Client: The target is a DUF6318 domain-containing protein from Kocuria, with this sequence: MPASLDGPAQNVPKPVMPALAREESREGAQAFLDYWSDAMWYAYQTGDTSYARDITSSACEACLAELDELDSVYDDGSWAIGARESLTIEQAELFEAGDGVYKPVVVYVREPGQLVSDAGVQLNAPGEPGDKSVLYMDFAEQGWIYITLAPIAGGKG

The starting minibinder is: MSLLERIKDLGLFTGYAQNEPYYEALIEEAEDPEELKAMSDEELYRYVRKANEEAYAEYVAAKYR

Predicted starting complex, target first:
């Protein structure tokens, strides 16, 4: 049941990591980002940030701050409507950078969102219709790790 | 809701979220805090997103040079 002004979402499916998302390939990276989208969606719709935390670099203080704030939103009895995110790799090939990190150019999309409480709509956030960014991601023993999203320097996109 | 709370919550949706001390500094460093208070959600979101995007660019440049 989707989130509404009457209450938070219910019966939200837990994200499932497909086997492809564990492969060190362009297709594997994209499948991982599709899982990331589901994990973030689950976090925004339920306040359960555990799936997103499991795939996010512990070195990304800003990433962890987002998840902590989301925990706080749900702890305070507020909830989110909308704001579904996706990341799509724009490049045909994926290359490891010389520092051991993959840095694909991605298209970031986020639907409009609302923060709601028992007092009603607290604020409305516009969506992001398809901005290009650089995603930093690493392939480790446990699989892909989301590191951070960064603005494109220079516009090579 | 306070300006700080509003900025934190809008910042959540930017994809470049930051912590509370960052947003406290953002407000303190603003040329005209009263103008921020008068912004619509969309205006304030765009202001916060631009600031957060720049902070992420600096963070990444420092860490992954």
């Amino acid at each position: 049941m989707p989130a509404s002004l009457d209450g938070p979402a219910q019966n939200v499916p837990k994200p499932v990591m497909p086997a492809l998302a564990r492969e060190e390939s362009r297709e594997g990276a994209q499948a991982f980002l599709d899982y990331w989208s589901d994990a973030m969606w689950y976090a925004y719709q339920t306040g359960d940030t555990s799936y997103a935390r499991d795939i996010t670099s512990s070195a990304c203080e800003a990433c962890l701050a987002e998840l902590d704030e989301l925990d706080s939103v749900y702890d305070d009895g507020s909830w989110a409507i909308g704001a579904r995110e996706s990341l799509t790799i724009e490049q045909a090939e994926l290359f490891e950078a010389g520092d051991g990190v993959y840095k694909p150019v991605v298209v970031y999309v986020r639907e409009p969102g609302q923060l709601v409480s028992d007092a009603g709509v607290q604020l409305n956030a516009p969506g992001e219709p398809g901005d290009k960014s650089v995603l930093y991601m690493d392939f480790a023993e446990q699989g892909w790790i989301y590191i951070t999203l960064a603005p494109i320097a220079g516009g090579k996109g | 809701m306070s300006l700080l709370e509003r900025i934190k919550d809008l910042g959540l949706f930017t994809g470049y979220a930051q912590n509370e001390p960052y947003y406290e500094a953002l407000i303190e460093e603003a040329e005209d805090p009263e103008e921020l208070k008068a912004m619509s959600d969309e205006e304030l979101y765009r202001y916060v997103r631009k600031a957060n995007e720049e902070a992420y660019a600096e963070y990444v440049a420092a860490k992954y040079r």

Consultant: All structures and binding effects here are predictions from computer-built interfaces, not measurements.

Client: Does changing binder aspartate 41 to glycine weaken or strengthen its grip?

Consultant: It is predicted to weaken it. Asp41, in helix 4, rests against target Leu123 and hydrogen-bonds to the backbone of target Asn124. The variant has no reliable pose, but removing that side chain probably costs both contacts and may loosen the helix. The starting design remains the current lead.

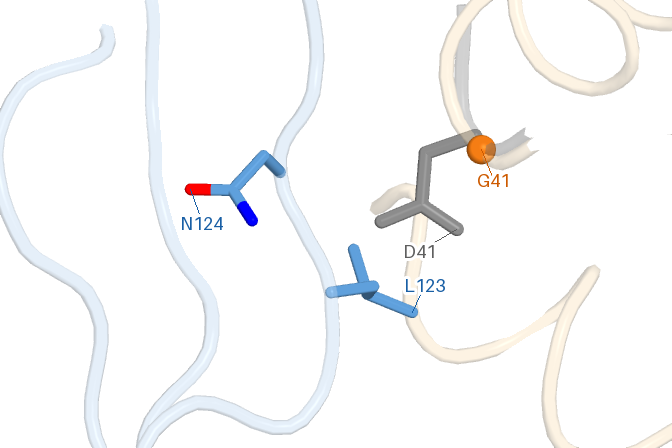
Aspartate 41 (gray) to glycine (orange), overlaid on the earlier pose, with target Leu123 and Asn124 (blue). These views use one predicted model apiece and draw its polar contacts as dashes; the text goes by what most predictions agree on, which may be fewer bonds.

Client: Characterise the binding outcome of tyrosine 45 to glutamate.

Consultant: Impaired binding is predicted. Tyr45, also in helix 4, hydrogen-bonds to target Arg110 and Glu128 and lies against Pro126 and Glu128. The variant cannot be placed confidently. Presumably it suffers from trading a broad ring for a negative charge beside the target's own glutamate.

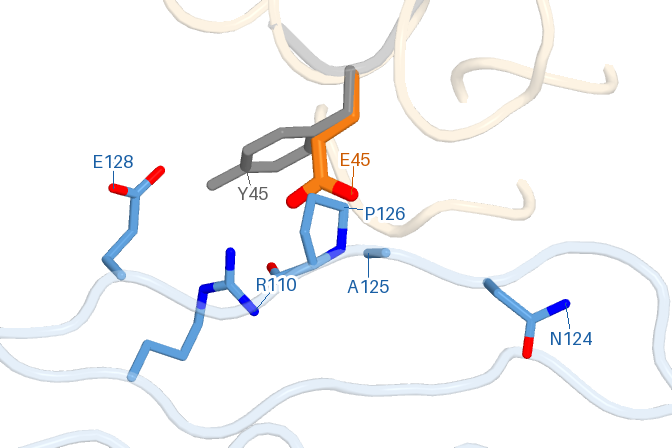
Tyrosine 45 to glutamate, overlaid on the earlier pose, with target Arg110, Pro126 and Glu128.

Client: What would you anticipate from leucine 12 to proline?

Consultant: A large decline in predicted binding. Leu12, in helix 1, nestles among target Tyr44, Glu66, Glu69 and Leu70, and its backbone hydrogen-bonds to that tyrosine. No dependable pose emerges with proline, which likely distorts the helix and fills less of this space.

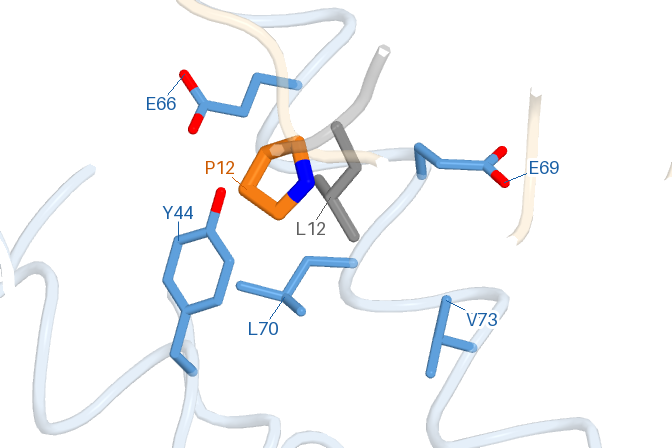
Leucine 12 to proline, overlaid on the earlier pose, with target Tyr44, Glu66, Glu69 and Leu70.

Client: Is binding gained or reduced with glycine 15 to glutamate?

Consultant: Reduced, by prediction. Gly15 sits in a loop and only grazes target Tyr108 and Leu149. The variant's pose is uncertain, so the cause is too. The loop may need glycine's flexibility, or the site may not accept a larger, charged residue.

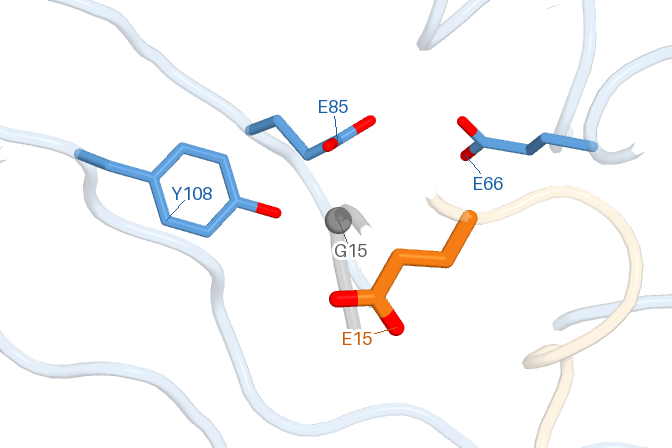
Glycine 15 to glutamate, overlaid on the earlier pose, with target Glu66, Glu85 and Tyr108.

Client: Would you expect alanine 57 to valine to destabilise the complex?

Consultant: No, its modelled stability stays about the same. Ala57, in helix 4, touches target Pro151, and valine reaches Ala153 as well. Elsewhere, binder Ala17 and Tyr56 gain contacts, while binder Tyr16 loses those with target Ser133 and Leu149. These changes may cancel out, and alanine stays.

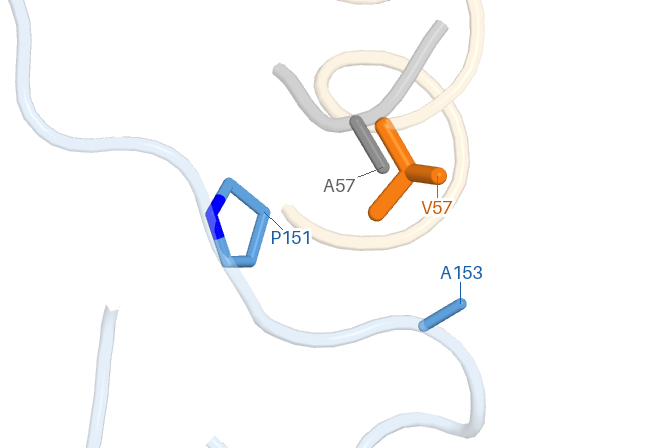
Alanine 57 to valine, with target Pro151 and Ala153.

Client: Should glutamate 42 to tryptophan be considered a downgrade from the current lead?

Consultant: Yes, a predicted downgrade. Glu42, in helix 4, leans on target Pro126. Aromatic rings often stack well on proline, yet this variant finds no convincing pose. Tryptophan may simply be too bulky here.

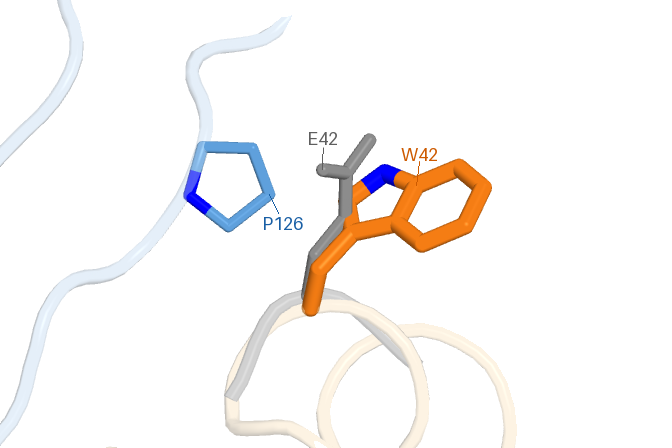
Glutamate 42 to tryptophan, overlaid on the earlier pose, with target Pro126.

Client: Does leucine 12 to isoleucine weaken or strengthen the grip?

Consultant: Neither, the predicted grip is essentially unchanged. Isoleucine keeps the backbone hydrogen bond to target Tyr44 and the packing against Tyr44, Glu69 and Leu70, but misses Glu66. Binder Tyr16 and Lys63 also lose hydrogen bonds. A hydrophobic side chain of equal size apparently serves about as well, and the current lead keeps leucine.

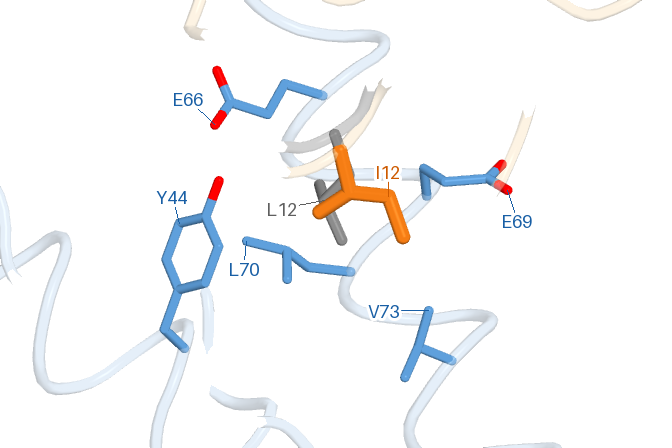
Leucine 12 to isoleucine, with target Tyr44, Glu66, Glu69 and Leu70.

Client: Characterise the outcome of arginine 6 to leucine.

Consultant: Modelled binding is impaired. Arg6, in helix 1, only brushes target Leu123, and the variant has no trustworthy pose, so the contacts do not explain it. One possibility is that arginine's positive charge suits this acidic target.

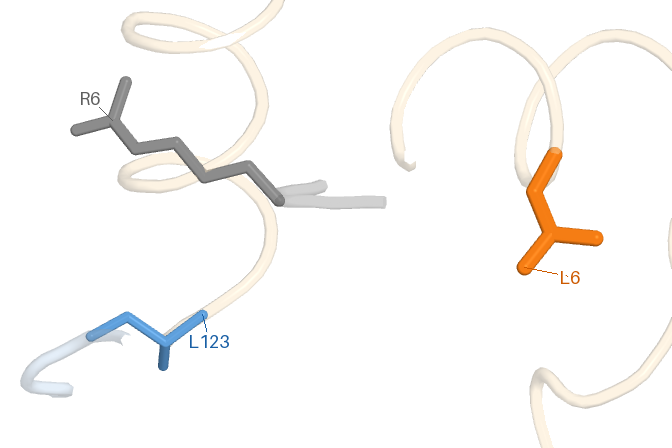
Arginine 6 to leucine, overlaid on the earlier pose, with target Leu123.

Client: If a trial changes glutamine 18 to valine, what do you anticipate?

Consultant: Essentially no change in predicted binding. Gln18, in a loop, skims target Ala62 and Ala65, and valine makes no lasting contact. The position seems to contribute little, and the substitution is not kept.

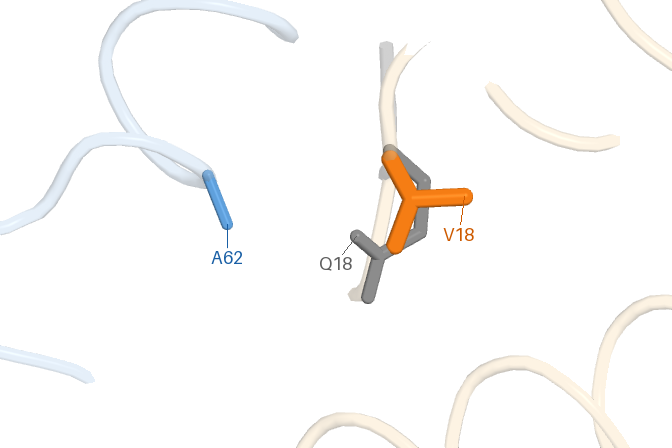
Glutamine 18 to valine, with target Ala62.

Client: Is binding gained or reduced with leucine 12 to methionine?

Consultant: Gained, and the predicted gain is large. Methionine keeps leucine's contacts and extends to target Val73 and Leu115. Nearby, binder Lys8 now meets target Glu69, and binder Phe13 settles against target Arg110 and Gly113, although binder Tyr16 lets go of target Ser133 and Leu149. The longer, flexible side chain probably fills hydrophobic space that leucine and isoleucine cannot reach. This becomes the current lead.

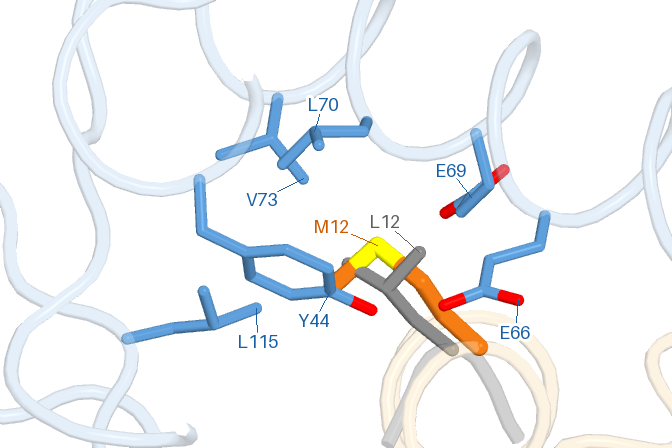
Leucine 12 to methionine, with target Tyr44, Leu70, Val73 and Leu115.

Client: Would you expect tyrosine 64 to tryptophan to destabilise the complex?

Consultant: No, stability is expected to stay much the same. Tyr64, in the binder's tail, lies against target Tyr136, and tryptophan adds Ile147 and Thr148. Extra contact may be worth little so near the chain's end, and tyrosine stays.

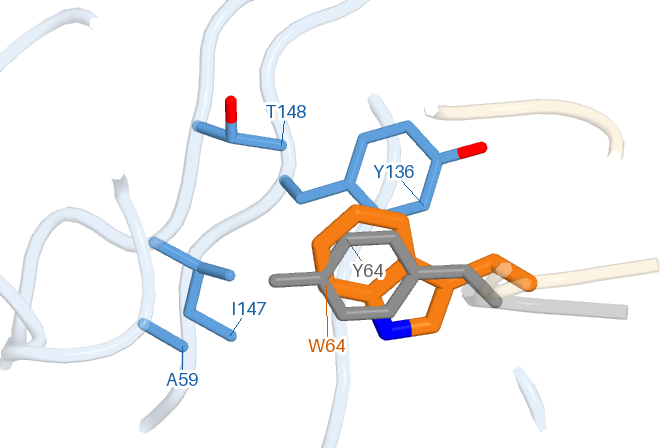
Tyrosine 64 to tryptophan, with target Tyr136, Ile147 and Thr148.

Client: Is glutamate 53 to arginine a downgrade from the current lead?

Consultant: No, a predicted upgrade. Either residue at this helix 4 position touches target Pro151. Elsewhere, binder Tyr16 regains its hydrogen bond to target Ser133, and binder Tyr64 meets target Thr148. No new salt bridge appears, so the benefit may come from longer-range attraction to an acidic target. Arg53 joins Met12 in the current lead.

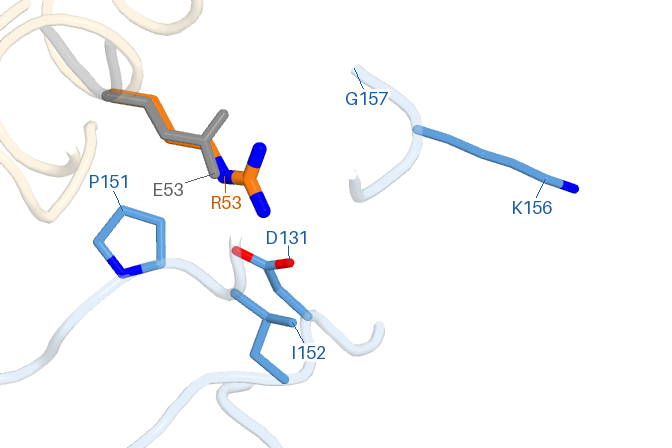
Glutamate 53 to arginine, with target Asp131, Pro151 and Ile152.

Client: Does alanine 61 to leucine weaken or strengthen the grip?

Consultant: It greatly weakens the predicted grip. Ala61, in helix 4, has no persistent target contact, whereas leucine reaches target Val101 and Tyr136. Other contacts form too, but binder Met12 and Phe13 both lose target Leu115, and binder Ala17 loses target Ala65. Added bulk at one end of the interface may disturb more valuable packing at the other.

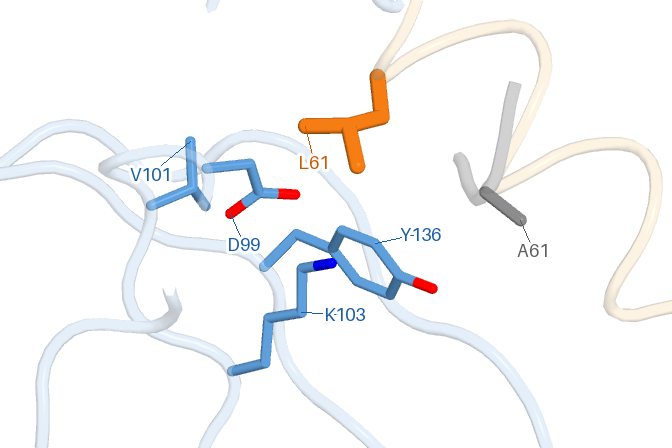
Alanine 61 to leucine, with the earlier binder overlaid on the new pose beside target Val101 and Tyr136.

Client: Characterise the binding outcome of alanine 17 to serine.

Consultant: Computed binding is impaired. Both residues sit against target Ala65 and Glu66 from the binder's loop, so the contacts offer no explanation. Serine's hydroxyl may be partly buried without a hydrogen-bond partner.

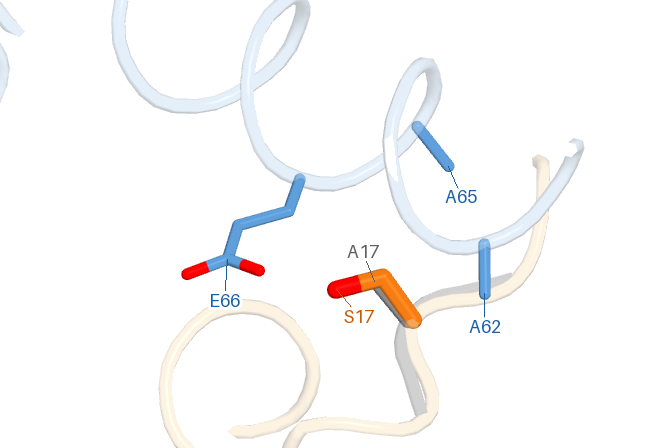
Alanine 17 to serine, with target Ala62, Ala65 and Glu66.

Client: What would you anticipate from arginine 49 to proline?

Consultant: A steep decline in predicted binding. Arg49, in helix 4, forms salt bridges with target Glu128 and Asp131. Proline loses both, and the binder shifts, making some new contacts while its Arg6, Met12 and Phe13 each lose packing. Lost charge pairing and a distorted helix probably both contribute.

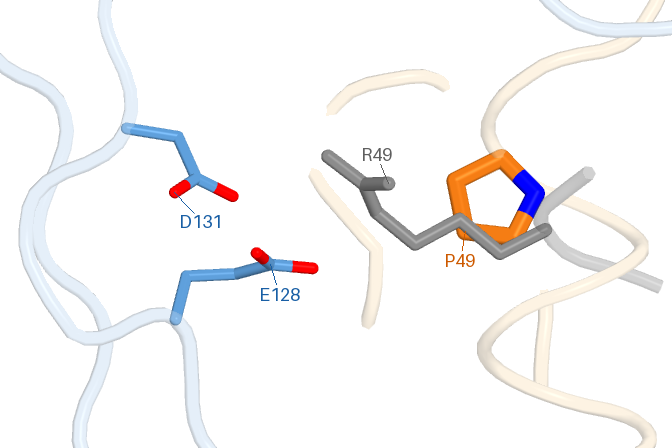
Arginine 49 to proline, with target Glu128 and Asp131.

Client: Is binding gained or reduced with methionine 12 to valine?

Consultant: Sharply reduced, the predictions say. Valine has a backbone hydrogen bond to target Tyr44 and still touches Tyr44 and Glu69, but loses Glu66, Leu70, Val73 and Leu115. This supports the idea that reach matters here: valine falls short, leucine and isoleucine go partway, and methionine goes furthest.

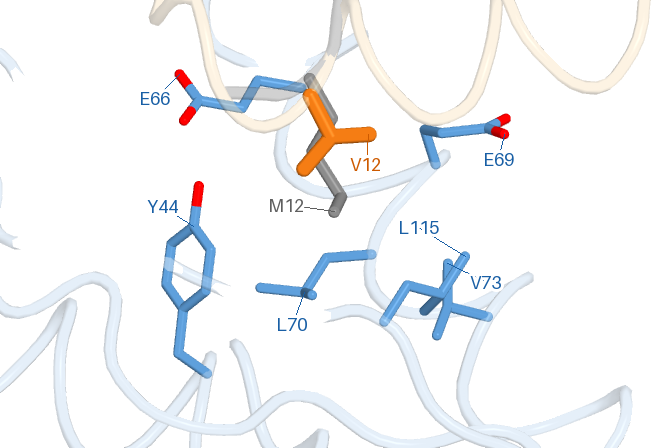
Methionine 12 to valine, with target Tyr44, Glu69, Leu70, Val73 and Leu115.

Client: Would you expect tyrosine 56 to histidine to destabilise the complex?

Consultant: No, it is predicted to stabilise it. Tyr56, in helix 4, touches target Ala62 and hydrogen-bonds to Thr148. Histidine gives up the alanine contact but keeps that bond, adds one to the backbone of target Leu149 and rests against Pro151. The smaller polar ring seems to fit this strand better, even though binder Tyr16, Tyr59 and Tyr64 lose contacts. The substitution is kept.

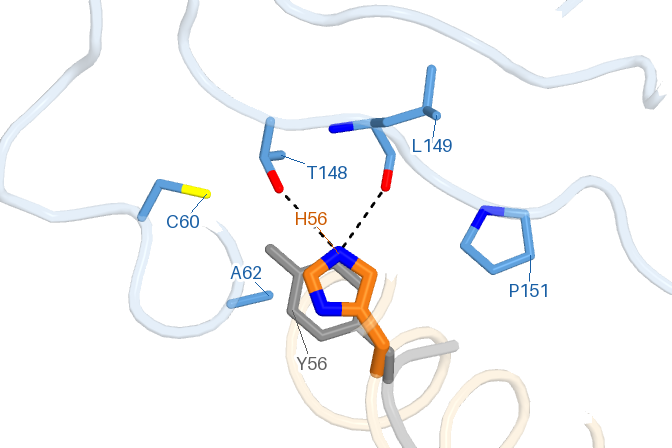
Tyrosine 56 to histidine, with target Ala62, Thr148, Leu149 and Pro151.

Client: Which design is best overall?

Consultant: The one carrying Met12, Arg53 and His56, which is predicted to bind far better than the start, with a confidently modelled interface: MSLLERIKDLGMFTGYAQNEPYYEALIEEAEDPEELKAMSDEELYRYVRKANREAHAEYVAAKYR

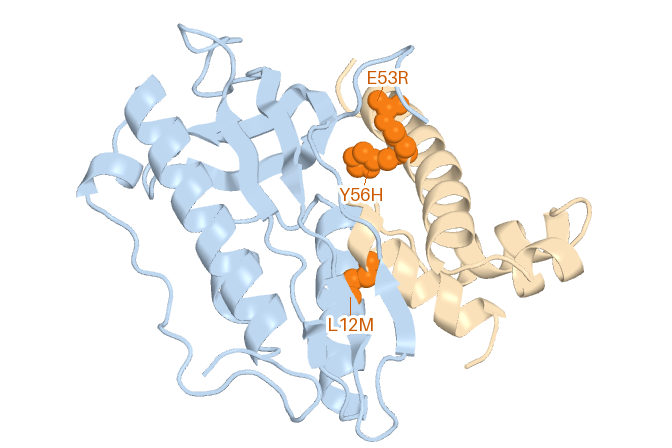
The final complex, with the target pale blue, the binder pale orange and its Met12, Arg53 and His56 side chains as orange spheres.

Client: What does this target want from a binder?

Consultant: In helix 1, the predictions favor a long, flexible hydrophobic residue at position 12, reaching from target Tyr44 to Val73 and Leu115. Binder Phe13 shares that patch, though no trial tests it. In the following loop, they favor keeping the small Gly15 and Ala17.

Along helix 4, they favor Asp41 against the backbone of target Asn124, Tyr45 bonding to target Arg110 and Glu128, and Arg49 pairing with target Glu128 and Asp131. Further along, they prefer a positive residue at 53 and a compact, hydrogen-bonding ring at 56.

They argue against proline at binder positions 12 and 49, valine at 12, glutamate at 15 or 45, leucine in place of Arg6, and added bulk at 42 or 61. More contact alone does not ensure better predicted binding: larger side chains at 57 and 64 touch more of the target with no clear benefit.